The target is a DUF1413 domain-containing protein from Aeromonas, possibly only one domain of it, and the binder is a nanobody of 123 residues. Both chains are numbered sequentially from their first residue, so binder positions don't follow the usual antibody schemes.

Target sequence: MNMLNTAQIAQAQQLVDNMAKGTYTVKQIFGTSWANVPKKNLYGKCFKDAVMNGKINNIGFNTIKSNNHNVYDIK

Starting binder sequence: QVQLQESGGGLVQAGSSLRLACAATGSTYPIDFMGWYRQAPGKQRGMVAIITSGGVANYADSVKGRFTISRDNAKNTVYLQMNSLKPEDTATYYCHAERLYVDDDDDDDYDYWGQGTQVTVSS

The starting nanobody sits across two neighboring parts of the target: a helical stretch running from N41 to N53, and a strand around F61 to I64. Against the helices, F33 in CDR1 packs on the target's K48, D49 and M52, while CDR2 contributes I50, which touches M52 and F61, and T52, which rests on M52. CDR3 answers the target's lysines with acid: E98 forms salt bridges with K45 and K48, and D111 forms one with K45. L100 lies against L42 and K45. The framework joins in too. Y37 and W113 pack on I64, and M47 covers F61 and T63 while its backbone hydrogen-bonds to T63.

All the structures here, and every verdict on binding, come from computation, not from the bench. Each step below makes one swap in the running best, the strongest predicted design so far.

Step 1: what if H96, in CDR3, becomes leucine (H96L)?

Prediction: H96L is a far poorer predicted binder, so H96 stays. The histidine makes only light contact with the target's I64, and the leucine version has no reliable modelled placement to compare it with. Leucine gives up histidine's polar, aromatic ring, which may matter, but so slight a contact doesn't explain so large a drop.

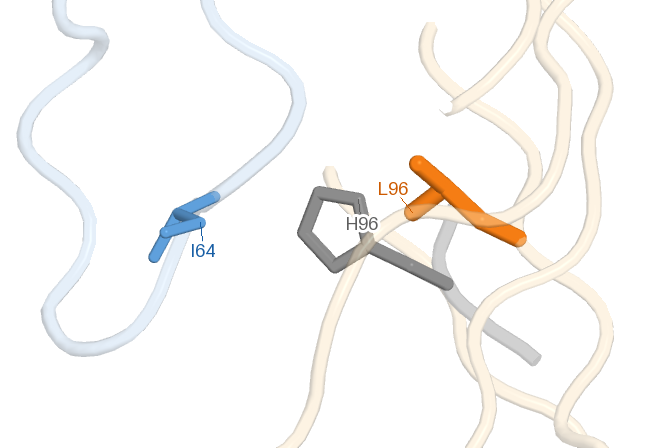
H96L beside the target's I64, with the old side chain in gray, the new one in orange and the target's residues in blue. In every panel, a dashed line is a polar contact in that particular model; some don't hold up in repeat predictions, and the text doesn't count them.

Step 2: can F33, in CDR1, be exchanged for a long, charged arginine (F33R)?

Prediction: the swap is predicted to be severely harmful, and F33 is kept. Phenylalanine lies over K48, D49 and M52 on the target's helix; with arginine, the model finds no placement it can trust. A likely reason is charge: arginine is positive, like K48, and it lacks the aromatic ring.

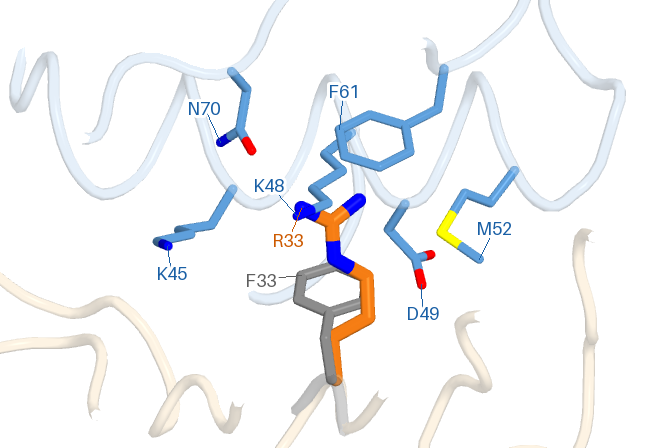
F33R, laid onto the earlier design's pose, near the target's K45, K48, D49, M52, F61 and N70.

Step 3: what does D111, late in CDR3, contribute if it is cut back to alanine (D111A)?

Prediction: D111A is predicted to bind worse, and the running best is unchanged. The aspartate's salt bridge with the target's K45 goes, and no dependable new contact can be read. Alanine is small and nonpolar, so it probably can't replace what a polar side chain does here.

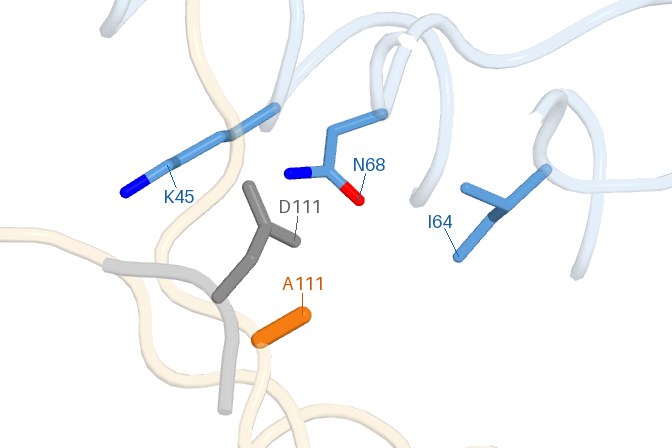
D111A near the target's K45, I64 and N68.

Step 4: would a larger aromatic help at I50, in CDR2 (I50Y)?

Prediction: no, this is a much poorer predicted binder, and isoleucine remains. I50 packs between the target's M52 and F61, while the tyrosine version yields no convincing pose. Tyrosine is bulkier and carries a polar hydroxyl, which may suit this greasy spot poorly.

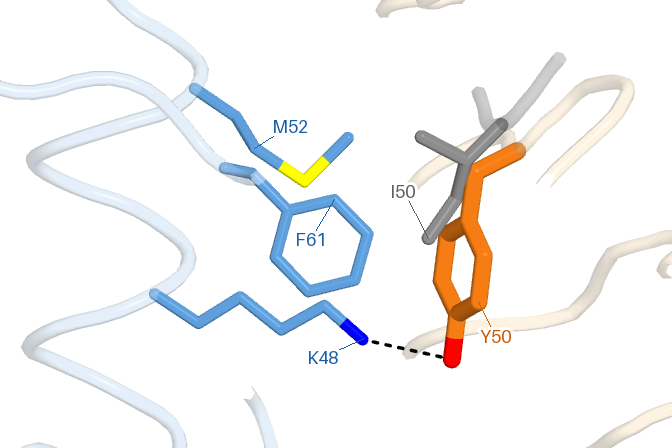
I50Y near the target's K48, M52 and F61.

Step 5: does T52, also in CDR2, need its methyl group (T52S)?

Prediction: T52S is predicted to bind worse, so the threonine is retained. T52 packs on the target's M52, and the model is unsure where the serine variant sits. Serine keeps the hydroxyl but loses the methyl, so the inference is that this small nonpolar group helps against methionine.

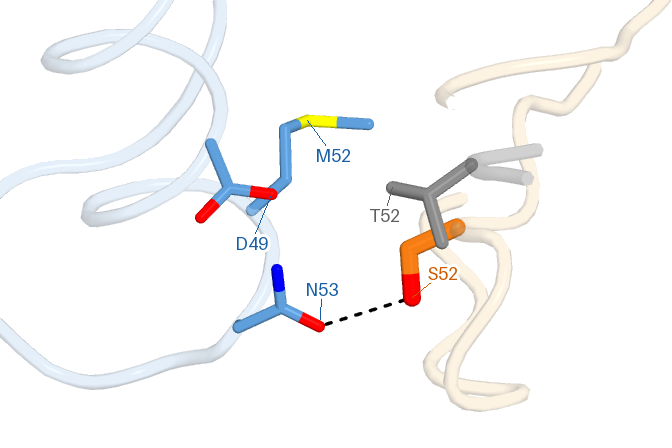
T52S near the target's D49, M52 and N53.

Step 6: CDR3 carries a run of seven aspartates, D103 to D109. What if the first becomes valine (D103V)?

Prediction: the swap is predicted to be harmless, with binding about the same, and it isn't carried forward. Neither the aspartate nor the valine holds a lasting contact with the target, which fits the lack of change.

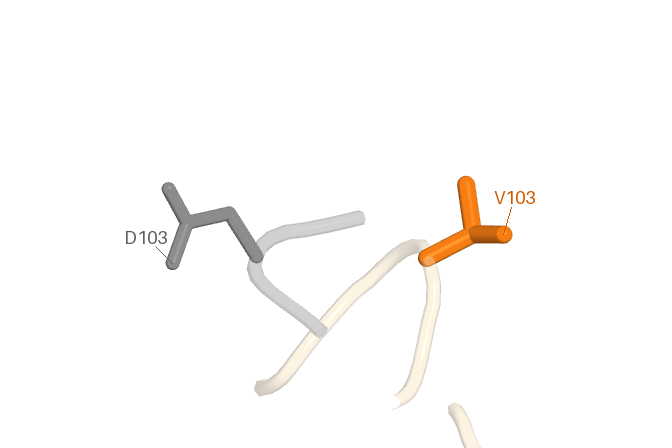
D103V, with the old binder laid onto the new pose and no target residue close enough to draw.

Step 7: if tyrosine is too much for I50, what about leucine, a side chain of the same size and greasiness (I50L)?

Prediction: I50L is also a far poorer predicted binder, and I50 stays. The isoleucine's packing on the target's M52 and F61 again gives way to a model without a clear pose. Since leucine is just as nonpolar, side-chain shape is the likelier issue: isoleucine branches closer to the backbone.

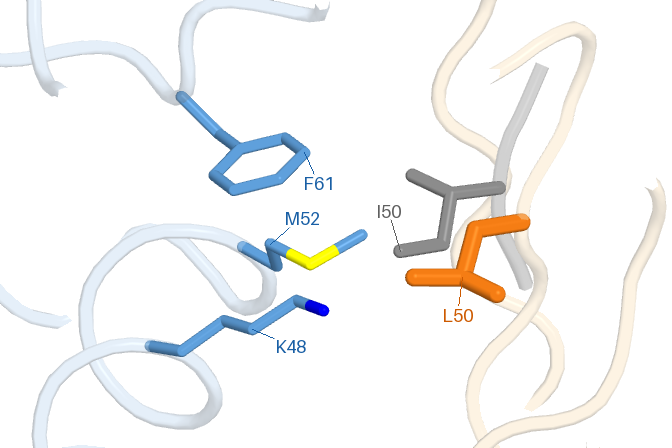
I50L near the target's K48, M52 and F61.

Step 8: can D107, in the middle of the aspartate run, become threonine (D107T)?

Prediction: little changes; the swap is predicted to be harmless, and the running best keeps D107. The aspartate only grazes the target's N41, and the threonine makes no lasting contact. There was little there to lose.

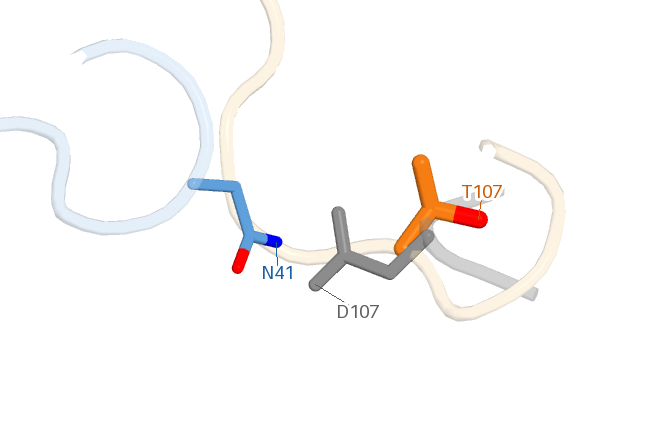
D107T near the target's N41.

Step 9: back to D111. What if it keeps nearly the same shape but sheds its charge, as asparagine (D111N)?

Prediction: D111N is a better predicted binder and becomes the new running best. The salt bridge to the target's K45 disappears, and N111 packs on N68 instead. F33 also loses its contact with M52. A plausible reading is that a compact, polar, uncharged side chain suits N68, itself a polar amide, though the contacts alone don't prove the gain.

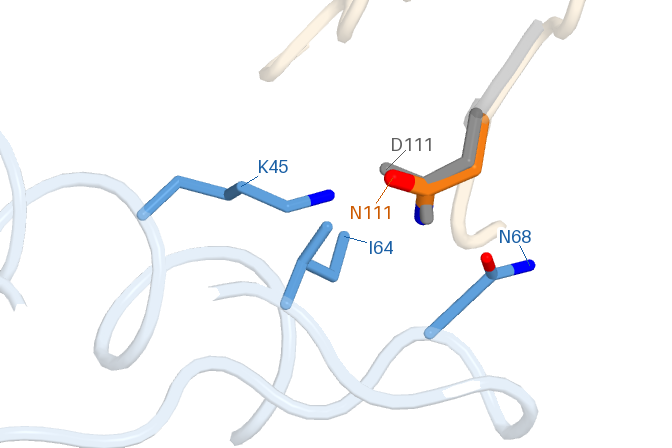
D111N near the target's K45, I64 and N68.

Step 10: with N111 in place, does a big aromatic at D107 find something to hold (D107Y)?

Prediction: D107Y is predicted to bind about as well as before, so it isn't adopted. D107 has no steady contact in this running best, and the tyrosine manages only a light touch on the target's N41. Size alone seems to gain little here.

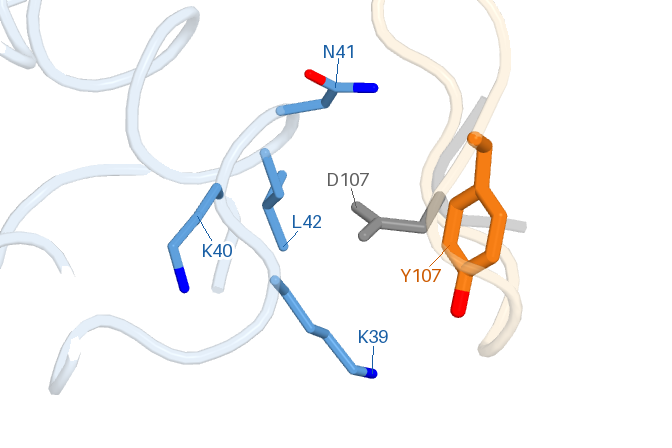
D107Y near the target's K39, K40, N41 and L42.

Step 11: does the next aspartate, D108, matter (D108A)?

Prediction: apparently not; the swap is predicted to be harmless and is left out. D108 holds nothing steadily, and A108 just brushes the target's N41. F33 regains its packing on M52 in this model, yet that brings no clear predicted gain.

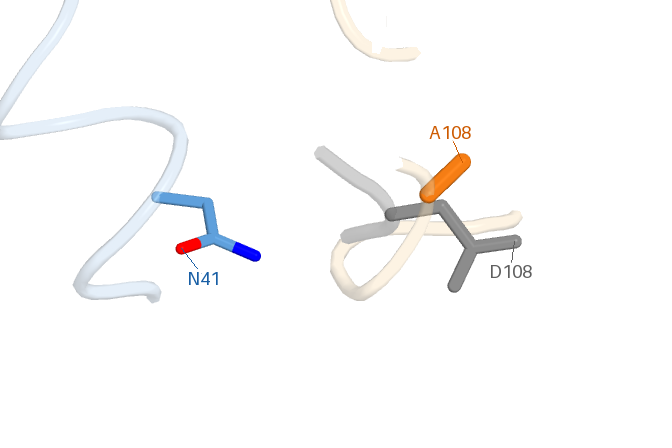
D108A near the target's N41.

Step 12: could N111 take a longer, negatively charged side chain (N111E)?

Prediction: N111E is predicted to bind far worse, and N111 is kept. Asparagine's packing on the target's N68 is replaced by no placement worth trusting. Glutamate is both longer and charged, and either property could be at fault.

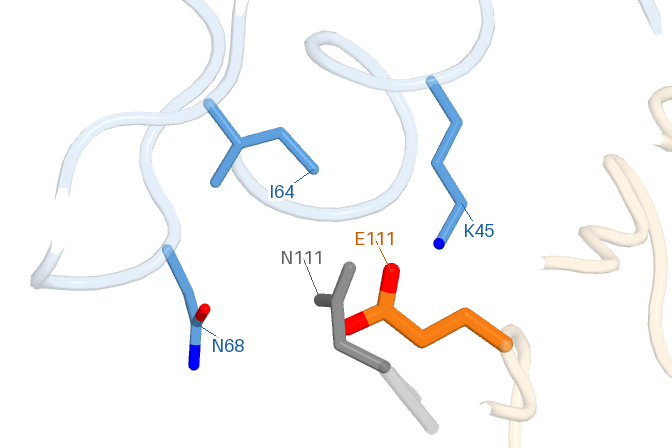
N111E near the target's K45, I64 and N68.

Step 13: is any greasy side chain enough at F33 (F33L)?

Prediction: no, F33L is predicted to be strongly harmful, and the phenylalanine stays. F33 packs on the target's K48 and D49, whereas the leucine model is too uncertain to interpret. Leucine is nonpolar but has no ring, so the aromatic face is probably what counts.

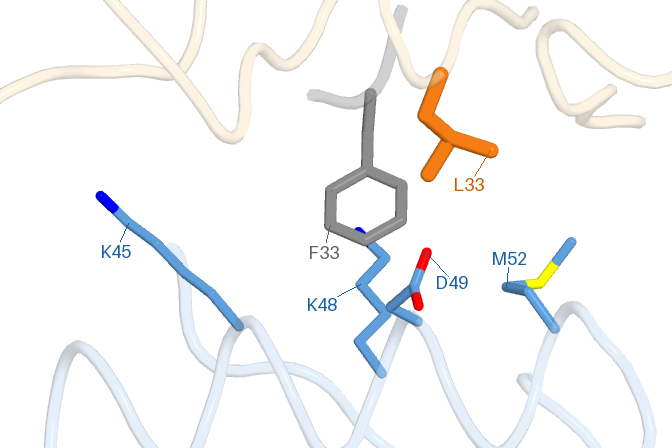
F33L near the target's K45, K48, D49 and M52.

Step 14: would an aromatic without a hydroxyl fare better at I50 (I50F)?

Prediction: I50F is a far poorer predicted binder too, and I50 survives again. Its contacts with the target's M52 and F61 have no readable replacement. Phenylalanine is entirely nonpolar, so tyrosine's hydroxyl can't be the whole problem; a ring is probably too bulky here.

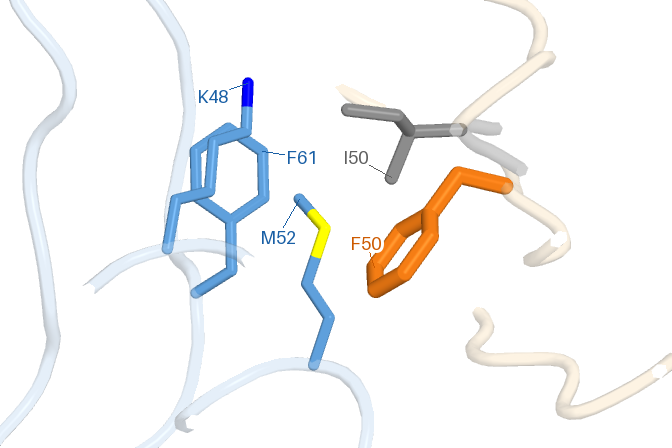
I50F near the target's K48, M52 and F61.

Step 15: L100, in CDR3, packs on the target's L42 and K45. What if it turns polar (L100Q)?

Prediction: L100Q is predicted to bind far better and becomes the new running best. Curiously, position 100 itself loses contact, with Q100 only brushing K45. The neighbors change instead: D32 in CDR1 forms a salt bridge with K45, H96 packs on I64, and Y101 packs on N41. The inference is that a polar side chain here lets those residues engage, but which new contact matters most isn't isolated.

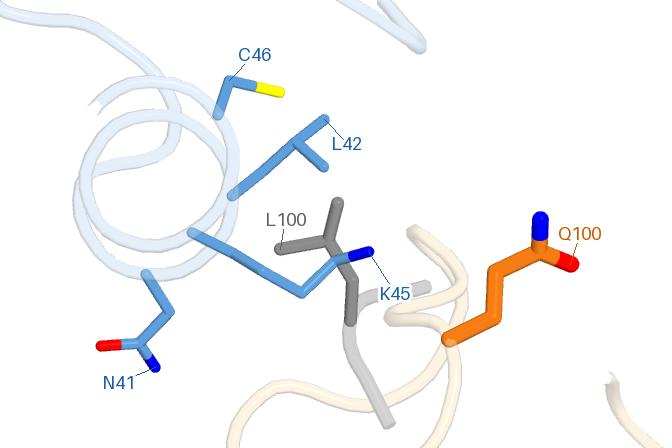
L100Q near the target's N41, L42, K45 and C46.

Step 16: does Y101 need its hydroxyl (Y101F)?

Prediction: Y101F is predicted to be harmless, with no real change, so Y101 remains. The tyrosine packs on the target's N41 and L42; the phenylalanine packs on N41 and K45. The aromatic ring is common to both, which probably explains the tie.

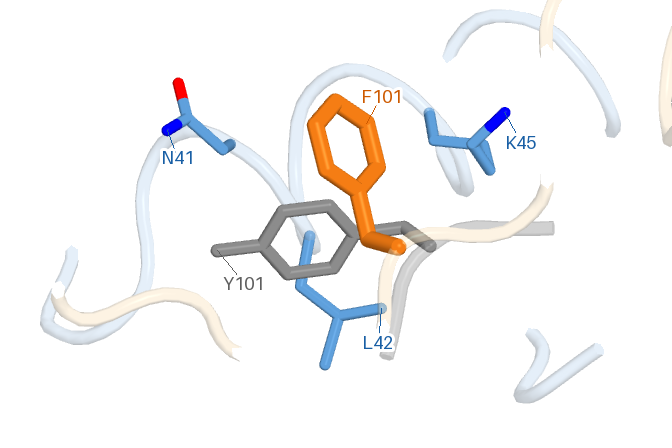
Y101F near the target's N41, L42 and K45.

Step 17: D103 now packs on the target's K39 and forms a salt bridge with it. What if it becomes tyrosine (D103Y)?

Prediction: binding is predicted to stay about the same, and D103 is retained. Tyrosine has no negative charge, and the contact with K39 disappears. That the loss costs so little suggests this salt bridge adds little to the prediction.

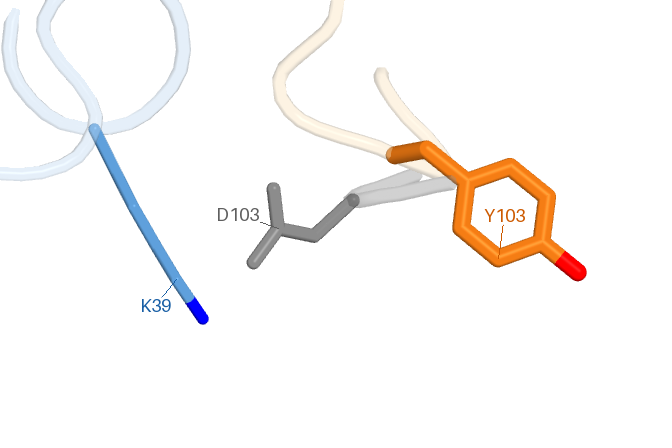
D103Y near the target's K39.

Step 18: can N111 be a compact nonpolar residue (N111V)?

Prediction: N111V is a far poorer predicted binder, so N111 holds its place. Valine still packs on the target's N68, so contact alone isn't enough. What it lacks is the polar amide, and that is the likeliest reason.

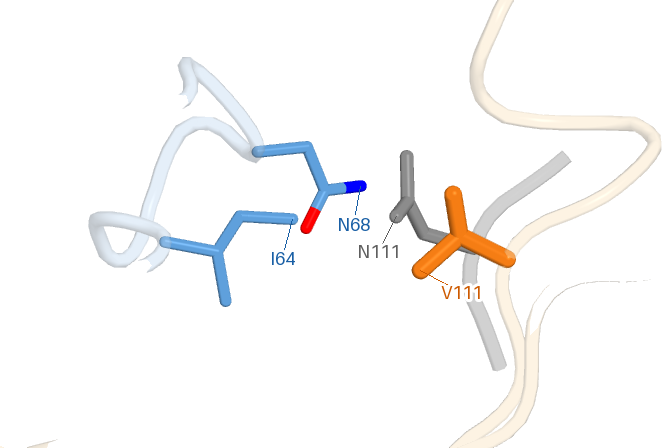
N111V near the target's I64 and N68.

The overall best is therefore the starting nanobody with D111N + L100Q, a far better predicted binder than the design it came from. Its modelled interface carries moderate confidence, and whether it truly binds is unknown.

Final binder sequence: QVQLQESGGGLVQAGSSLRLACAATGSTYPIDFMGWYRQAPGKQRGMVAIITSGGVANYADSVKGRFTISRDNAKNTVYLQMNSLKPEDTATYYCHAERQYVDDDDDDDYNYWGQGTQVTVSS

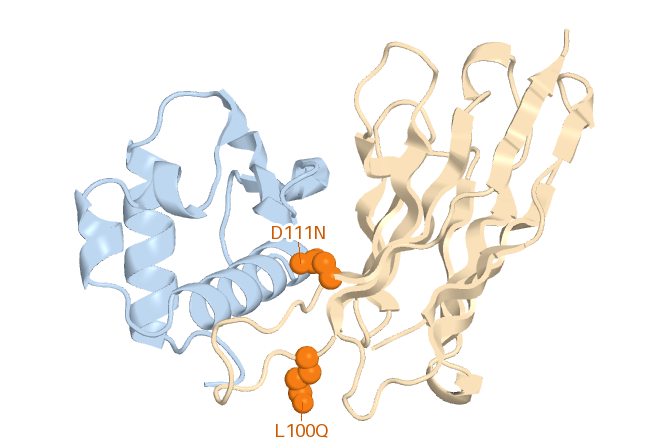
The whole final complex, with the target in pale blue, the binder in pale orange and the side chains changed from the start, N111 and Q100, as orange spheres.

What does this target seem to want? On its helix, the predictions favor an aromatic ring at binder position 33, over K48 and D49; neither arginine nor leucine substitutes. Between M52 and F61 they favor isoleucine at position 50, and leucine, phenylalanine and tyrosine are all best avoided. Threonine at 52 is preferred to serine against M52.

Near N68, position 111 favors a compact polar side chain. Asparagine is predicted to beat aspartate, while alanine, valine and the longer glutamate all do worse. Position 100 favors glutamine over leucine, perhaps because of what its neighbors then do. Histidine is preferred to leucine at 96, beside I64, for reasons the contacts leave unclear. At 101 an aromatic works with or without its hydroxyl.

The target's lysines invite acidic partners, and the final model pairs D32 with K45 and E98 with K48, though neither acid was itself swapped. Negative charge isn't a cure-all: losing the K45 salt bridge at 111 came with a predicted gain, and losing the K39 one at 103 cost little. The tested aspartates at 103, 107 and 108 look tolerant, so they are weak places to seek improvement. Y37, M47 and W113 cover the strand in the model, but they were never varied, so keeping them is the cautious choice, not a tested lesson.